The target was a HicB-like antitoxin domain protein from Gammaproteobacteria: MLIDFRLEYWIEDDWYVGHLKDVPGVFSQGETLEELQKNVKDAYYMMRASDESDTRELNSHITKIGIQV

The starting binder was an antibody Fv: VH: QVQLVQSGAEVKKPGSSVKVSCKASGGNFRNYVISWVRQAPGQGLEWMGGILAFASKANYAQKFQGRVTITADESTSTAYMELSSLRSEDTAVYYCARGGYYSASGPGDSDDDFGIWGQGTTVTVSS VL: QSALTQPASVSASPGQSITISCTGTSSDVEDLNFVSWYQQHPGKAPKLLIFDVSKRPSGVSHRFSGSKSGNTASLTISGLQAEDEADYYCSSIAEFLVTVFGTGTKVTVL

In silico complex, binder last:
Amino acid sequence: MLIDFRLEYWIEDDWYVGHLKDVPGVFSQGETLEELQKNVKDAYYMMRASDESDTRELNSHITKIGIQV
Amino acid sequence: QVQLVQSGAEVKKPGSSVKVSCKASGGNFRNYVISWVRQAPGQGLEWMGGILAFASKANYAQKFQGRVTITADESTSTAYMELSSLRSEDTAVYYCARGGYYSASGPGDSDDDFGIWGQGTTVTVSS
Amino acid sequence: QSALTQPASVSASPGQSITISCTGTSSDVEDLNFVSWYQQHPGKAPKLLIFDVSKRPSGVSHRFSGSKSGNTASLTISGLQAEDEADYYCSSIAEFLVTVFGTGTKVTVL
């Protein structure tokens, strides 16, 4: 499922800086809006992926799955 | 190894100002959100404000708005908190801390230095 | 900003489990986001135990776990030990660059 997130951004010294309004702990920067958008998406996936470090403690396996959110 | 090292203890008179520094070593300071948190004797933790180091964008707790200024110097990897018009109630230990934010700046660049606190700076305000 | 509500104190015997609550009790308080838990021994800086509700940083004992249900986050300490006697604080990211701390809980090991 594709979910649209609201990205609030501004320009600082020719860099795009922004954060997800509905996920206030996720932010990034980029030299273009497209780069900012990619980096914010990467930060969001870092947030989702870090959940998995605790789940591998006992006879578990980690794999990747593409999910449209 | 990432550390936040703060400036030394200060004794101040009422009405003066104090500026506390917080130097980061070993890490990507640009991606840090630095919070300033104080703790008066026998009291809990009180958030004062925070700054995104890269953009020098700061927000302040309403209680401190107008008296606190938080800045960052990327070239020295140092954040600063200045509190003006000091009163005896401002006697506290002042901490800087890196918040629990997720940020990325490209493939393979991950930010995994959560929950790092400076050692604290004691500020005593006495007449 | 309103502080998050925690019980003032909790006590238990060694080996028991305790749970510390962290609640945004005002109807005007935003949902708890990115809840963190900190342990503070007297005279020391706080230490991170849990971030983003339930995630445990490297080096923190598995005896510490976090969860959230509705507008309440919880820290559970299982197998209570003497060195767990400390003050515990929760925090939440209310908005970008805005953090709210809990009122703090003193844990006493009997």

Every structure and outcome here was computed, and none rests on a binding measurement. I'll mark heavy-chain residues H: and light-chain residues L:, numbered sequentially along each chain. Target residues have no prefix.

The site spanned a sheet bearing W10, W15, V17, H19 and F27 to Q29, a loop from V23 to V26, and a helical face including D42, A43, M46 and M47. At the start, CDR-H2 lay over the sheet, and H:N31 hydrogen-bonded to Q29. CDR-H3 ran beside G25 to S28, making hydrogen bonds while reaching across to the helix. The light chain covered P24, H19 and M47, and extended to D51.

## Mutant 1

We began with H:F54Y/H:Y102E/H:S103D/L:F96L, which was predicted to impair binding severely. No reliable complex emerged. H:Y102 had rested against M46 and M47, while H:S103 had hydrogen-bonded to the F27 backbone. Two acids were probably ill suited to that largely nonpolar spot, although the other substitutions also altered contact residues.

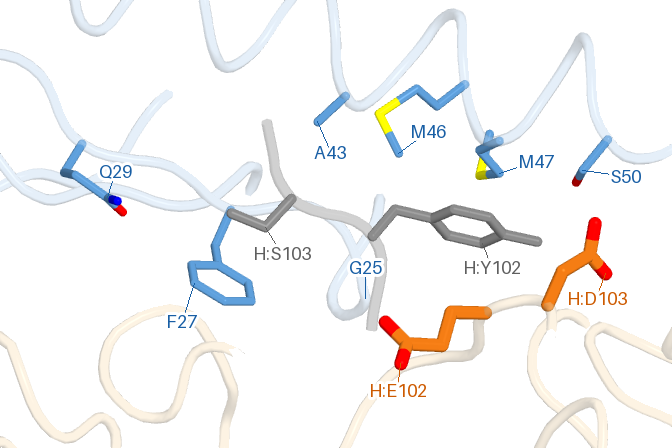
H:Y102E and H:S103D overlaid on the earlier pose near G25, F27, M46 and M47, with old side chains gray, new ones orange and target residues blue. Dashes in these pictures mark polar contacts in a single prediction; only those that persist from model to model count as bonds in the text.

## Mutant 2

A large loss of affinity was expected for H:V33T/H:Y102S/H:S105A/H:D111L. Its placement was uncertain, so we had only the old contacts to go on. Serine lacked the ring that had covered the methionines, and threonine brought a hydroxyl to where H:V33 had met F27. Either could have contributed.

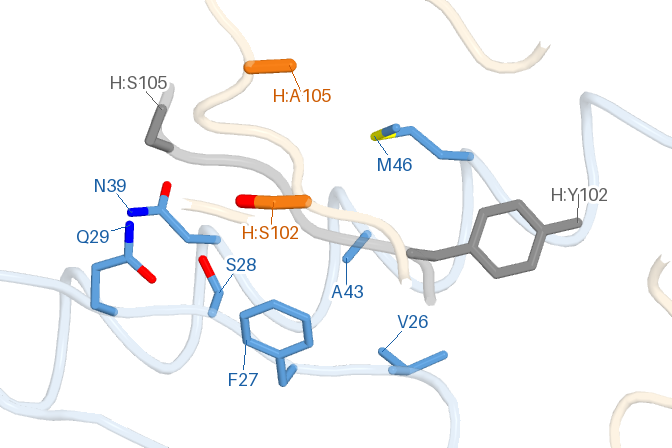
H:Y102S and H:S105A overlaid on the earlier pose near F27, Q29, N39 and M46.

## Mutant 3

H:L52W/H:S105G/H:D111N/L:A94V was predicted to improve binding, and became the best design so far. The leucine had touched W10 and F27, whereas the broader tryptophan lay across V17, F27 and S28. H:Y102 also reached A43, and L:D52 no longer sat close to the like-charged D51. The other new residues made little or no contact. Better coverage of the sheet was a plausible explanation, but tryptophan was never tested alone.

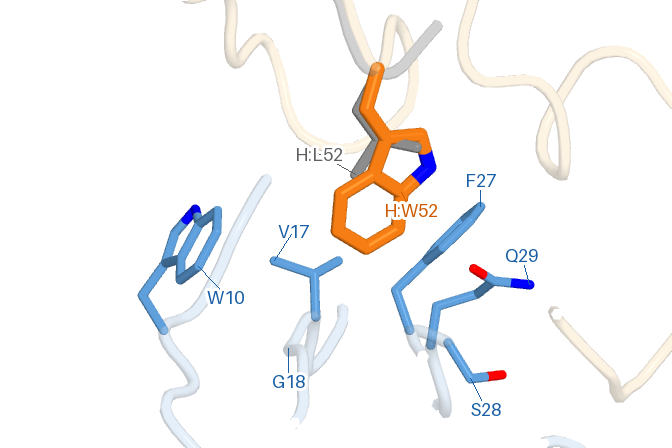
H:L52W among W10, V17, F27 and S28.

## Mutant 4

Building on that design, H:F54T/H:A104L/H:D109E/L:F34I was expected to hurt. Leucine at H:104 kept the backbone bond to S28 and touched more of the helix. However, threonine gave up the snug fit of H:F54 against W15, V17 and Q29, and isoleucine lost the contacts of L:F34 with V23 and P24. Removing those rings may have outweighed any gain.

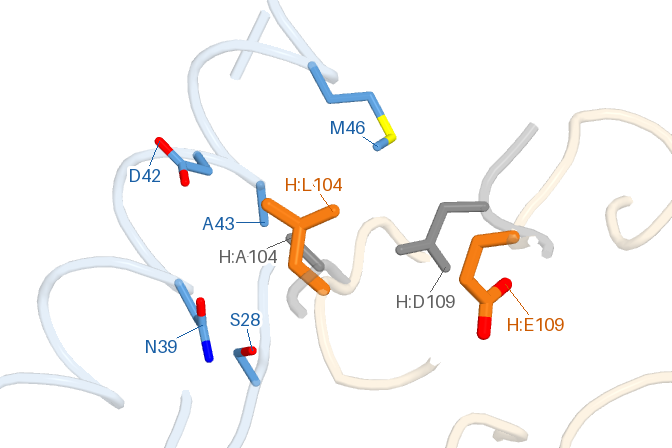
H:A104L and H:D109E with S28, N39, D42, A43 and M46.

## Mutant 5

On its own, H:G105L was predicted to impair binding. Glycine had only grazed N39. Leucine's backbone hydrogen-bonded to it and its side chain leaned on Q29, but the bond between H:N31 and Q29 disappeared. The added bulk may have disturbed Q29, or the loop may have needed a small, flexible residue.

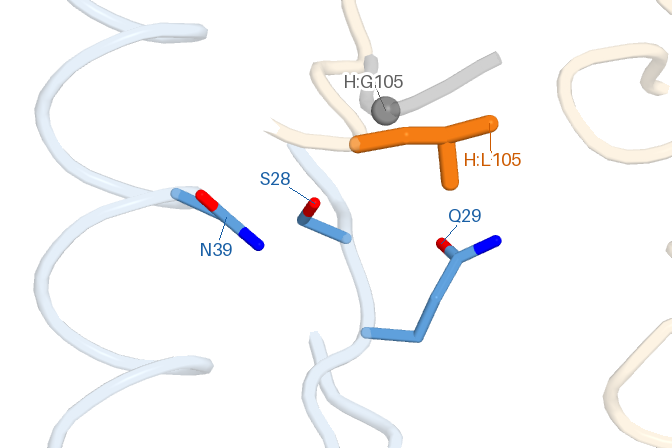
H:G105L beside S28, Q29 and N39.

## Mutant 6

L:R56K was expected to leave affinity about the same, and we did not keep it. Neither side chain engaged the target steadily, and the positive charge was preserved.

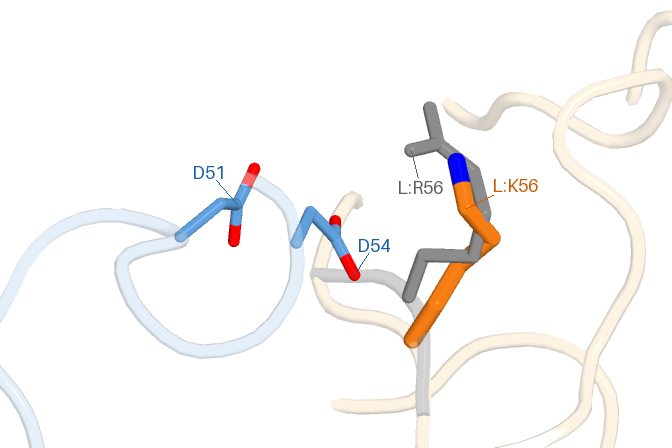
L:R56K with the target's D51 and D54.

## Mutant 7

With H:R30K/H:F54V/H:Y101H/L:I93V, binding was predicted to be greatly impaired. The complex could not be modelled with confidence. The original residues had touched Q29, the W15/V17 patch, G25 with F27, and P24, respectively. Each replacement was smaller, so several parts of the interface may have loosened together.

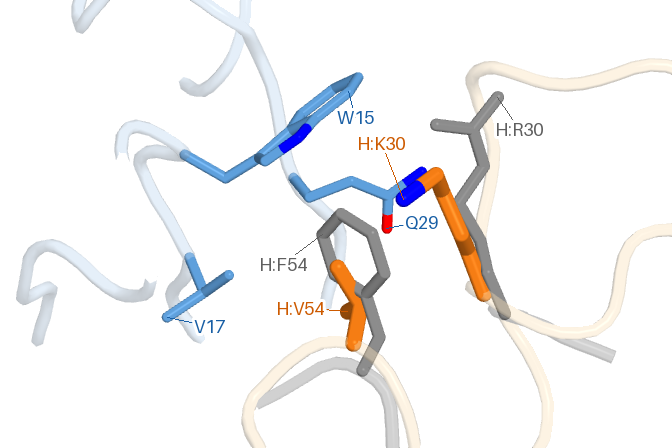
H:F54V and H:R30K near W15, V17 and Q29.

## Mutant 8

H:S103R/L:N33K/L:F34L/L:K55Y was expected to hurt badly. Arginine traded serine's bond to the F27 backbone for one to Q29, which lost H:N31 as a partner. L:L34 kept only G25 from the phenylalanine's contacts, and L:Y55 dropped the lysine's bonds to the M47 and A49 backbone and its contact with D51. New contacts, such as L:K33 against P24, apparently could not compensate.

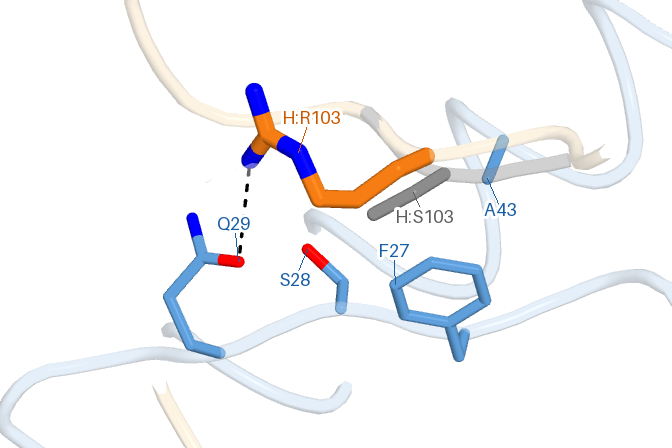
H:S103R alongside F27, S28, Q29 and A43.

## Mutant 9

Next came H:R30A/H:Y101F/L:D52N/L:F96L, expected to reduce affinity sharply. It gave no trustworthy binding arrangement. L:F96 had lain against H19 and F27, where leucine could not offer the same flat surface, and alanine probably could not reach Q29 as H:R30 had. The share of each substitution remained unknown.

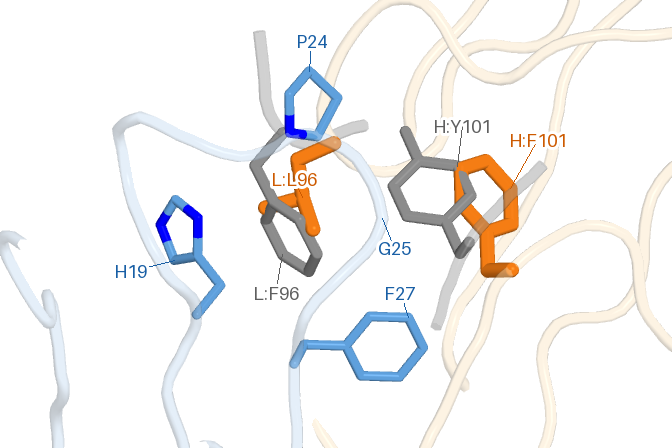
L:F96L and H:Y101F near H19, P24, G25 and F27.

## Mutant 10

The prediction for H:S56G/L:N33D/L:F51V/L:D52E was impaired binding. Glutamate settled against M47, which aspartate had only brushed, while the other positions lost faint contacts with E12, P24 and D51. These small shifts did not clearly explain the result, though extra negative charge may have suited this acidic target poorly.

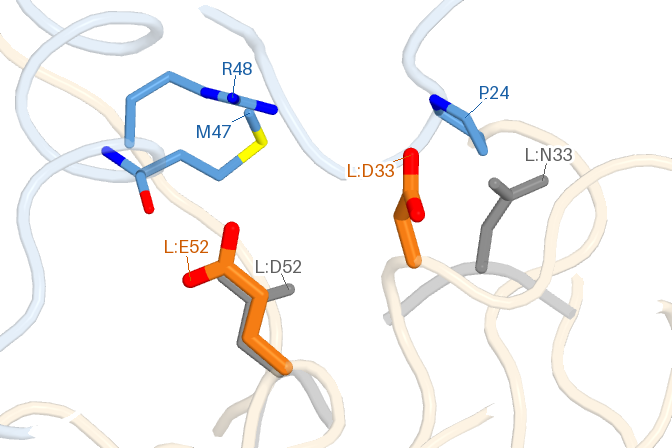
L:D52E and L:N33D near P24, M47 and R48.

## Mutant 11

H:F54Y/H:A55P/L:D52E/L:R56K was expected to hurt a great deal. No dependable model of the complex resulted. H:F54 and H:A55 had together covered W10, W15, V17 and Q29, and an added hydroxyl or a constrained backbone might have upset that fit. L:R56K, neutral by itself, was a less likely cause.

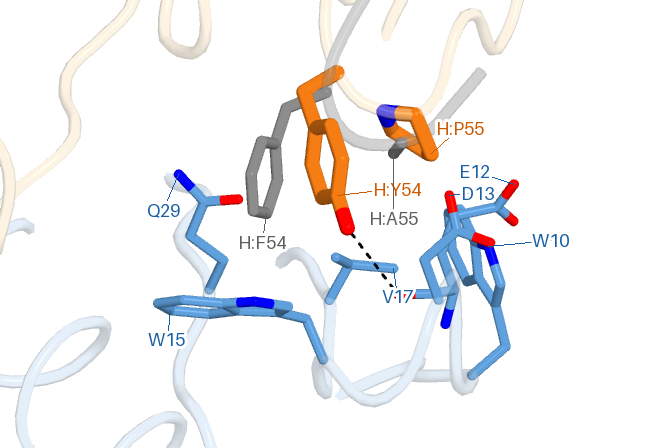
H:F54Y and H:A55P near W10, W15, V17 and Q29.

## Mutant 12

We saw a steep drop in predicted affinity for L:N33H/L:F34L/L:R56K/L:F96G. Its position on the target was unresolved. Two light-chain rings had gone, one from the V23 to G25 loop and M47, the other from H19 and F27. That probably removed much of the chain's nonpolar grip.

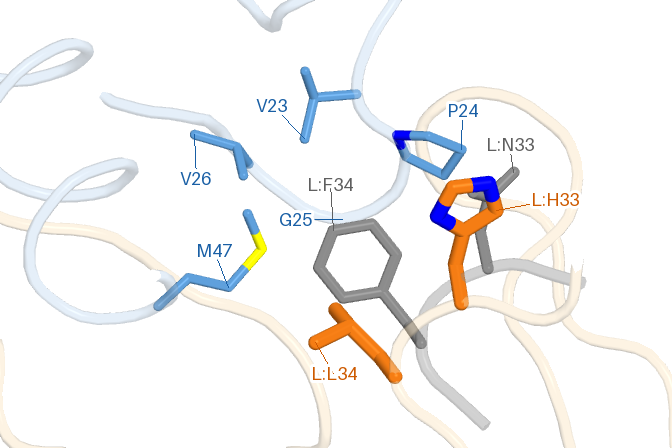
L:F34L and L:N33H by V23, P24, G25 and M47.

## Mutant 13

H:F54V/H:S103Y/H:A104F/L:I93W was predicted to impair binding heavily, and yielded no convincing complex. Small residues at H:103 and H:104 had fitted between the F27 strand and the helix, so paired rings may have overcrowded that space. The substitutions facing W15 and P24 could also have mattered.

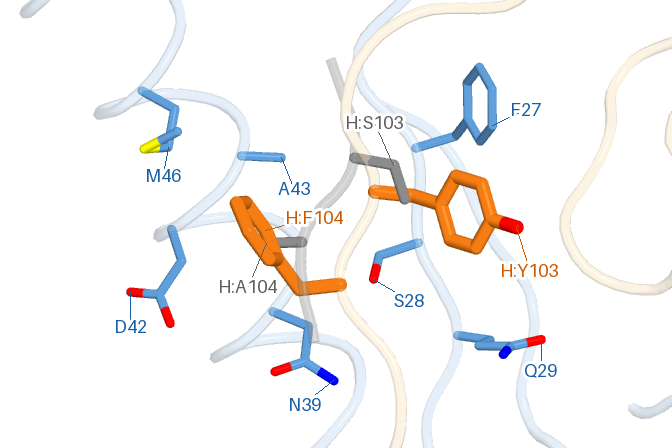
H:A104F and H:S103Y near F27, S28, D42, A43 and M46.

## Mutant 14

Reduced affinity was expected from H:A55R/H:S103Y/L:F51P/L:S54Y. Arginine formed a salt bridge with D13, and both it and H:Y103 hydrogen-bonded to Q29. Yet the serine's bond to F27 vanished, as did the H:N31 bond to Q29 and the H:F54 contact with W15. L:E95 also came near the like-charged E8. The larger side chains seemed to have shifted the existing fit.

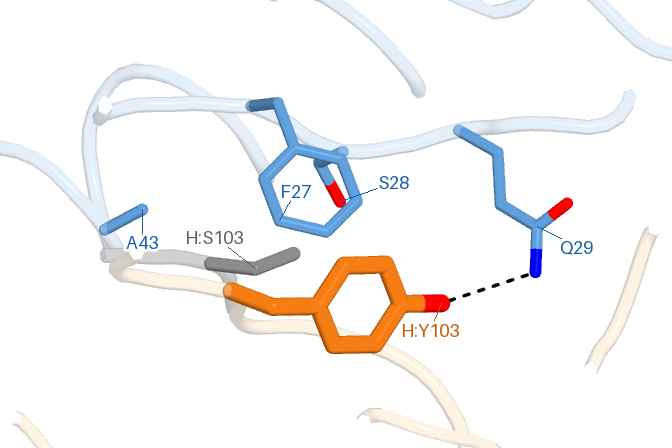
H:S103Y against F27, S28 and Q29, with A43 nearby.

## Mutant 15

The single substitution H:A55W was expected to hurt. Tryptophan retained alanine's contacts with W10 and V17 and added E12. The contacts did not explain the loss, though a large ring may have been awkward to accommodate in this turn.

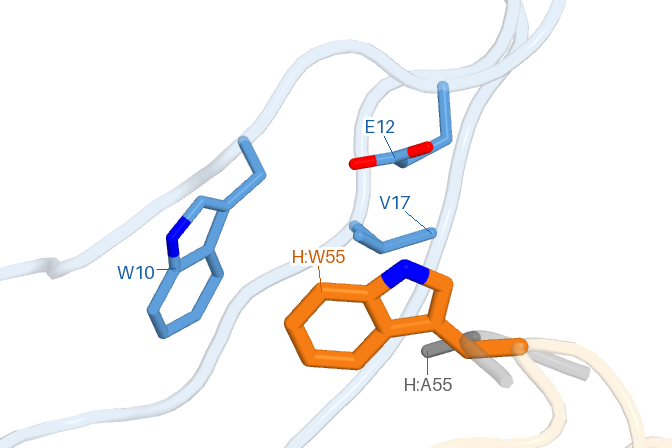
H:A55W with W10, E12 and V17.

## Mutant 16

Taken alone, H:S103G was predicted to impair binding. Serine had nestled against F27 and hydrogen-bonded to its backbone, while glycine only skimmed F27 and A43. This suggested that the small polar side chain helped hold the loop to the strand.

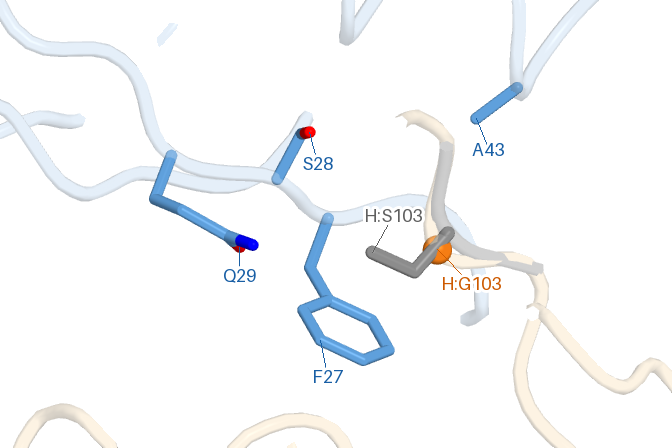
H:S103G near F27, S28, Q29 and A43.

## Mutant 17

H:A53P was expected to enhance affinity, and we carried it forward as the best design so far. Neither alanine nor proline steadily touched the target. Next door, however, H:W52 gained contact with W10, and the H:A104 backbone gained a hydrogen bond to Q29. Proline may have worked indirectly, holding CDR-H2 in a favorable shape.

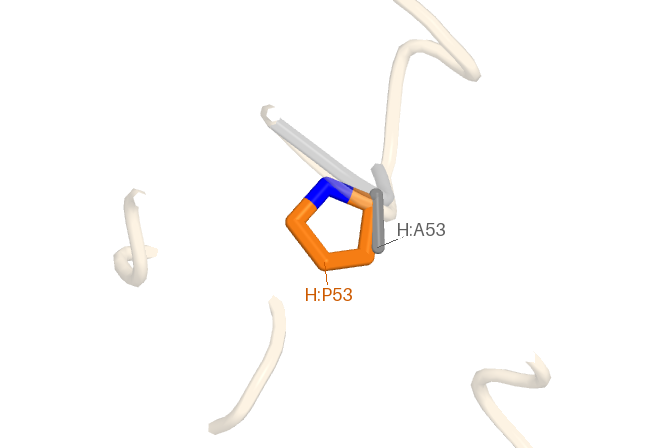
H:A53P, with no target residue close enough to be drawn.

## Mutant 18

Made from that design, H:V33Q/H:S103A/H:A104Y/L:V94I was predicted to impair binding drastically. It could not be placed reliably. Alanine lacked the hydroxyl that had bonded to F27, glutamine put a polar group by that ring, and tyrosine may have been too large for the space H:A104 had occupied against D42, A43 and M46.

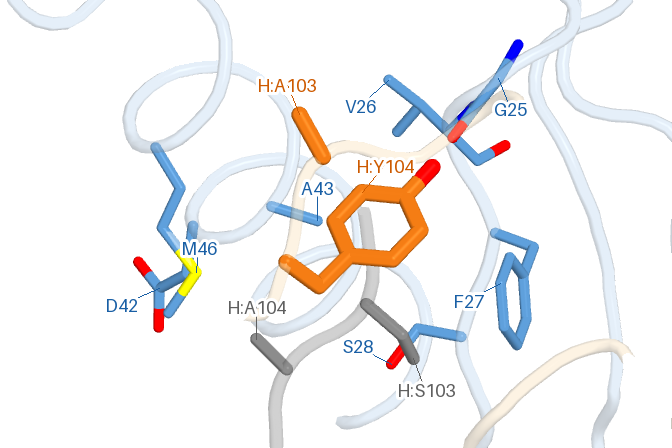
H:A104Y and H:S103A overlaid on the earlier pose near F27, S28, D42, A43 and M46.

## What the predictions favored

The best design overall was mutant 17, carrying H:L52W/H:A53P/H:S105G/H:D111N/L:A94V. Its predicted binding was far better than that of the starting antibody, although the modelled interface was only moderately confident.

Its sequence was: VH: QVQLVQSGAEVKKPGSSVKVSCKASGGNFRNYVISWVRQAPGQGLEWMGGIWPFASKANYAQKFQGRVTITADESTSTAYMELSSLRSEDTAVYYCARGGYYSAGGPGDSNDDFGIWGQGTTVTVSS VL: QSALTQPASVSASPGQSITISCTGTSSDVEDLNFVSWYQQHPGKAPKLLIFDVSKRPSGVSHRFSGSKSGNTASLTISGLQAEDEADYYCSSIVEFLVTVFGTGTKVTVL

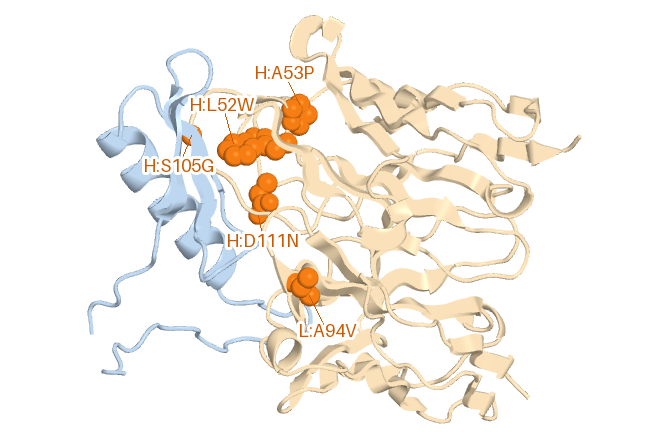
The whole final complex, with the target pale blue, the binder pale orange and side chains that differ from the start as orange spheres.

So what did this target want? The predictions favored aromatic cover for its nonpolar surface: H:W52 and H:F54 on the sheet, H:Y101 by G25 and F27, H:Y102 on the methionines, L:F34 over the P24 loop, and L:F96 against H19 and F27. H:V33 and L:I93 added smaller nonpolar contacts. These positions changed only in combinations, so their individual importance remained an inference.

Between the rings, the models favored compact residues and backbone hydrogen bonds. H:Y102 paired with G25 and F27, H:S103 offered a hydroxyl to the F27 backbone, and H:A104 bonded to S28 and Q29. At the edges, H:N31 held Q29 and L:K55 reached the M47 backbone beside D51. Single substitutions supported serine over glycine at H:103, glycine over leucine at H:105, alanine over tryptophan at H:55, and proline over alanine at H:53.

The predictions argued against shrinking the aromatic contacts, putting acids at H:102 and H:103, or adding bulk at H:55 and H:103 to H:105. Larger side chains there often touched more of the target, yet those designs were still expected to bind less well.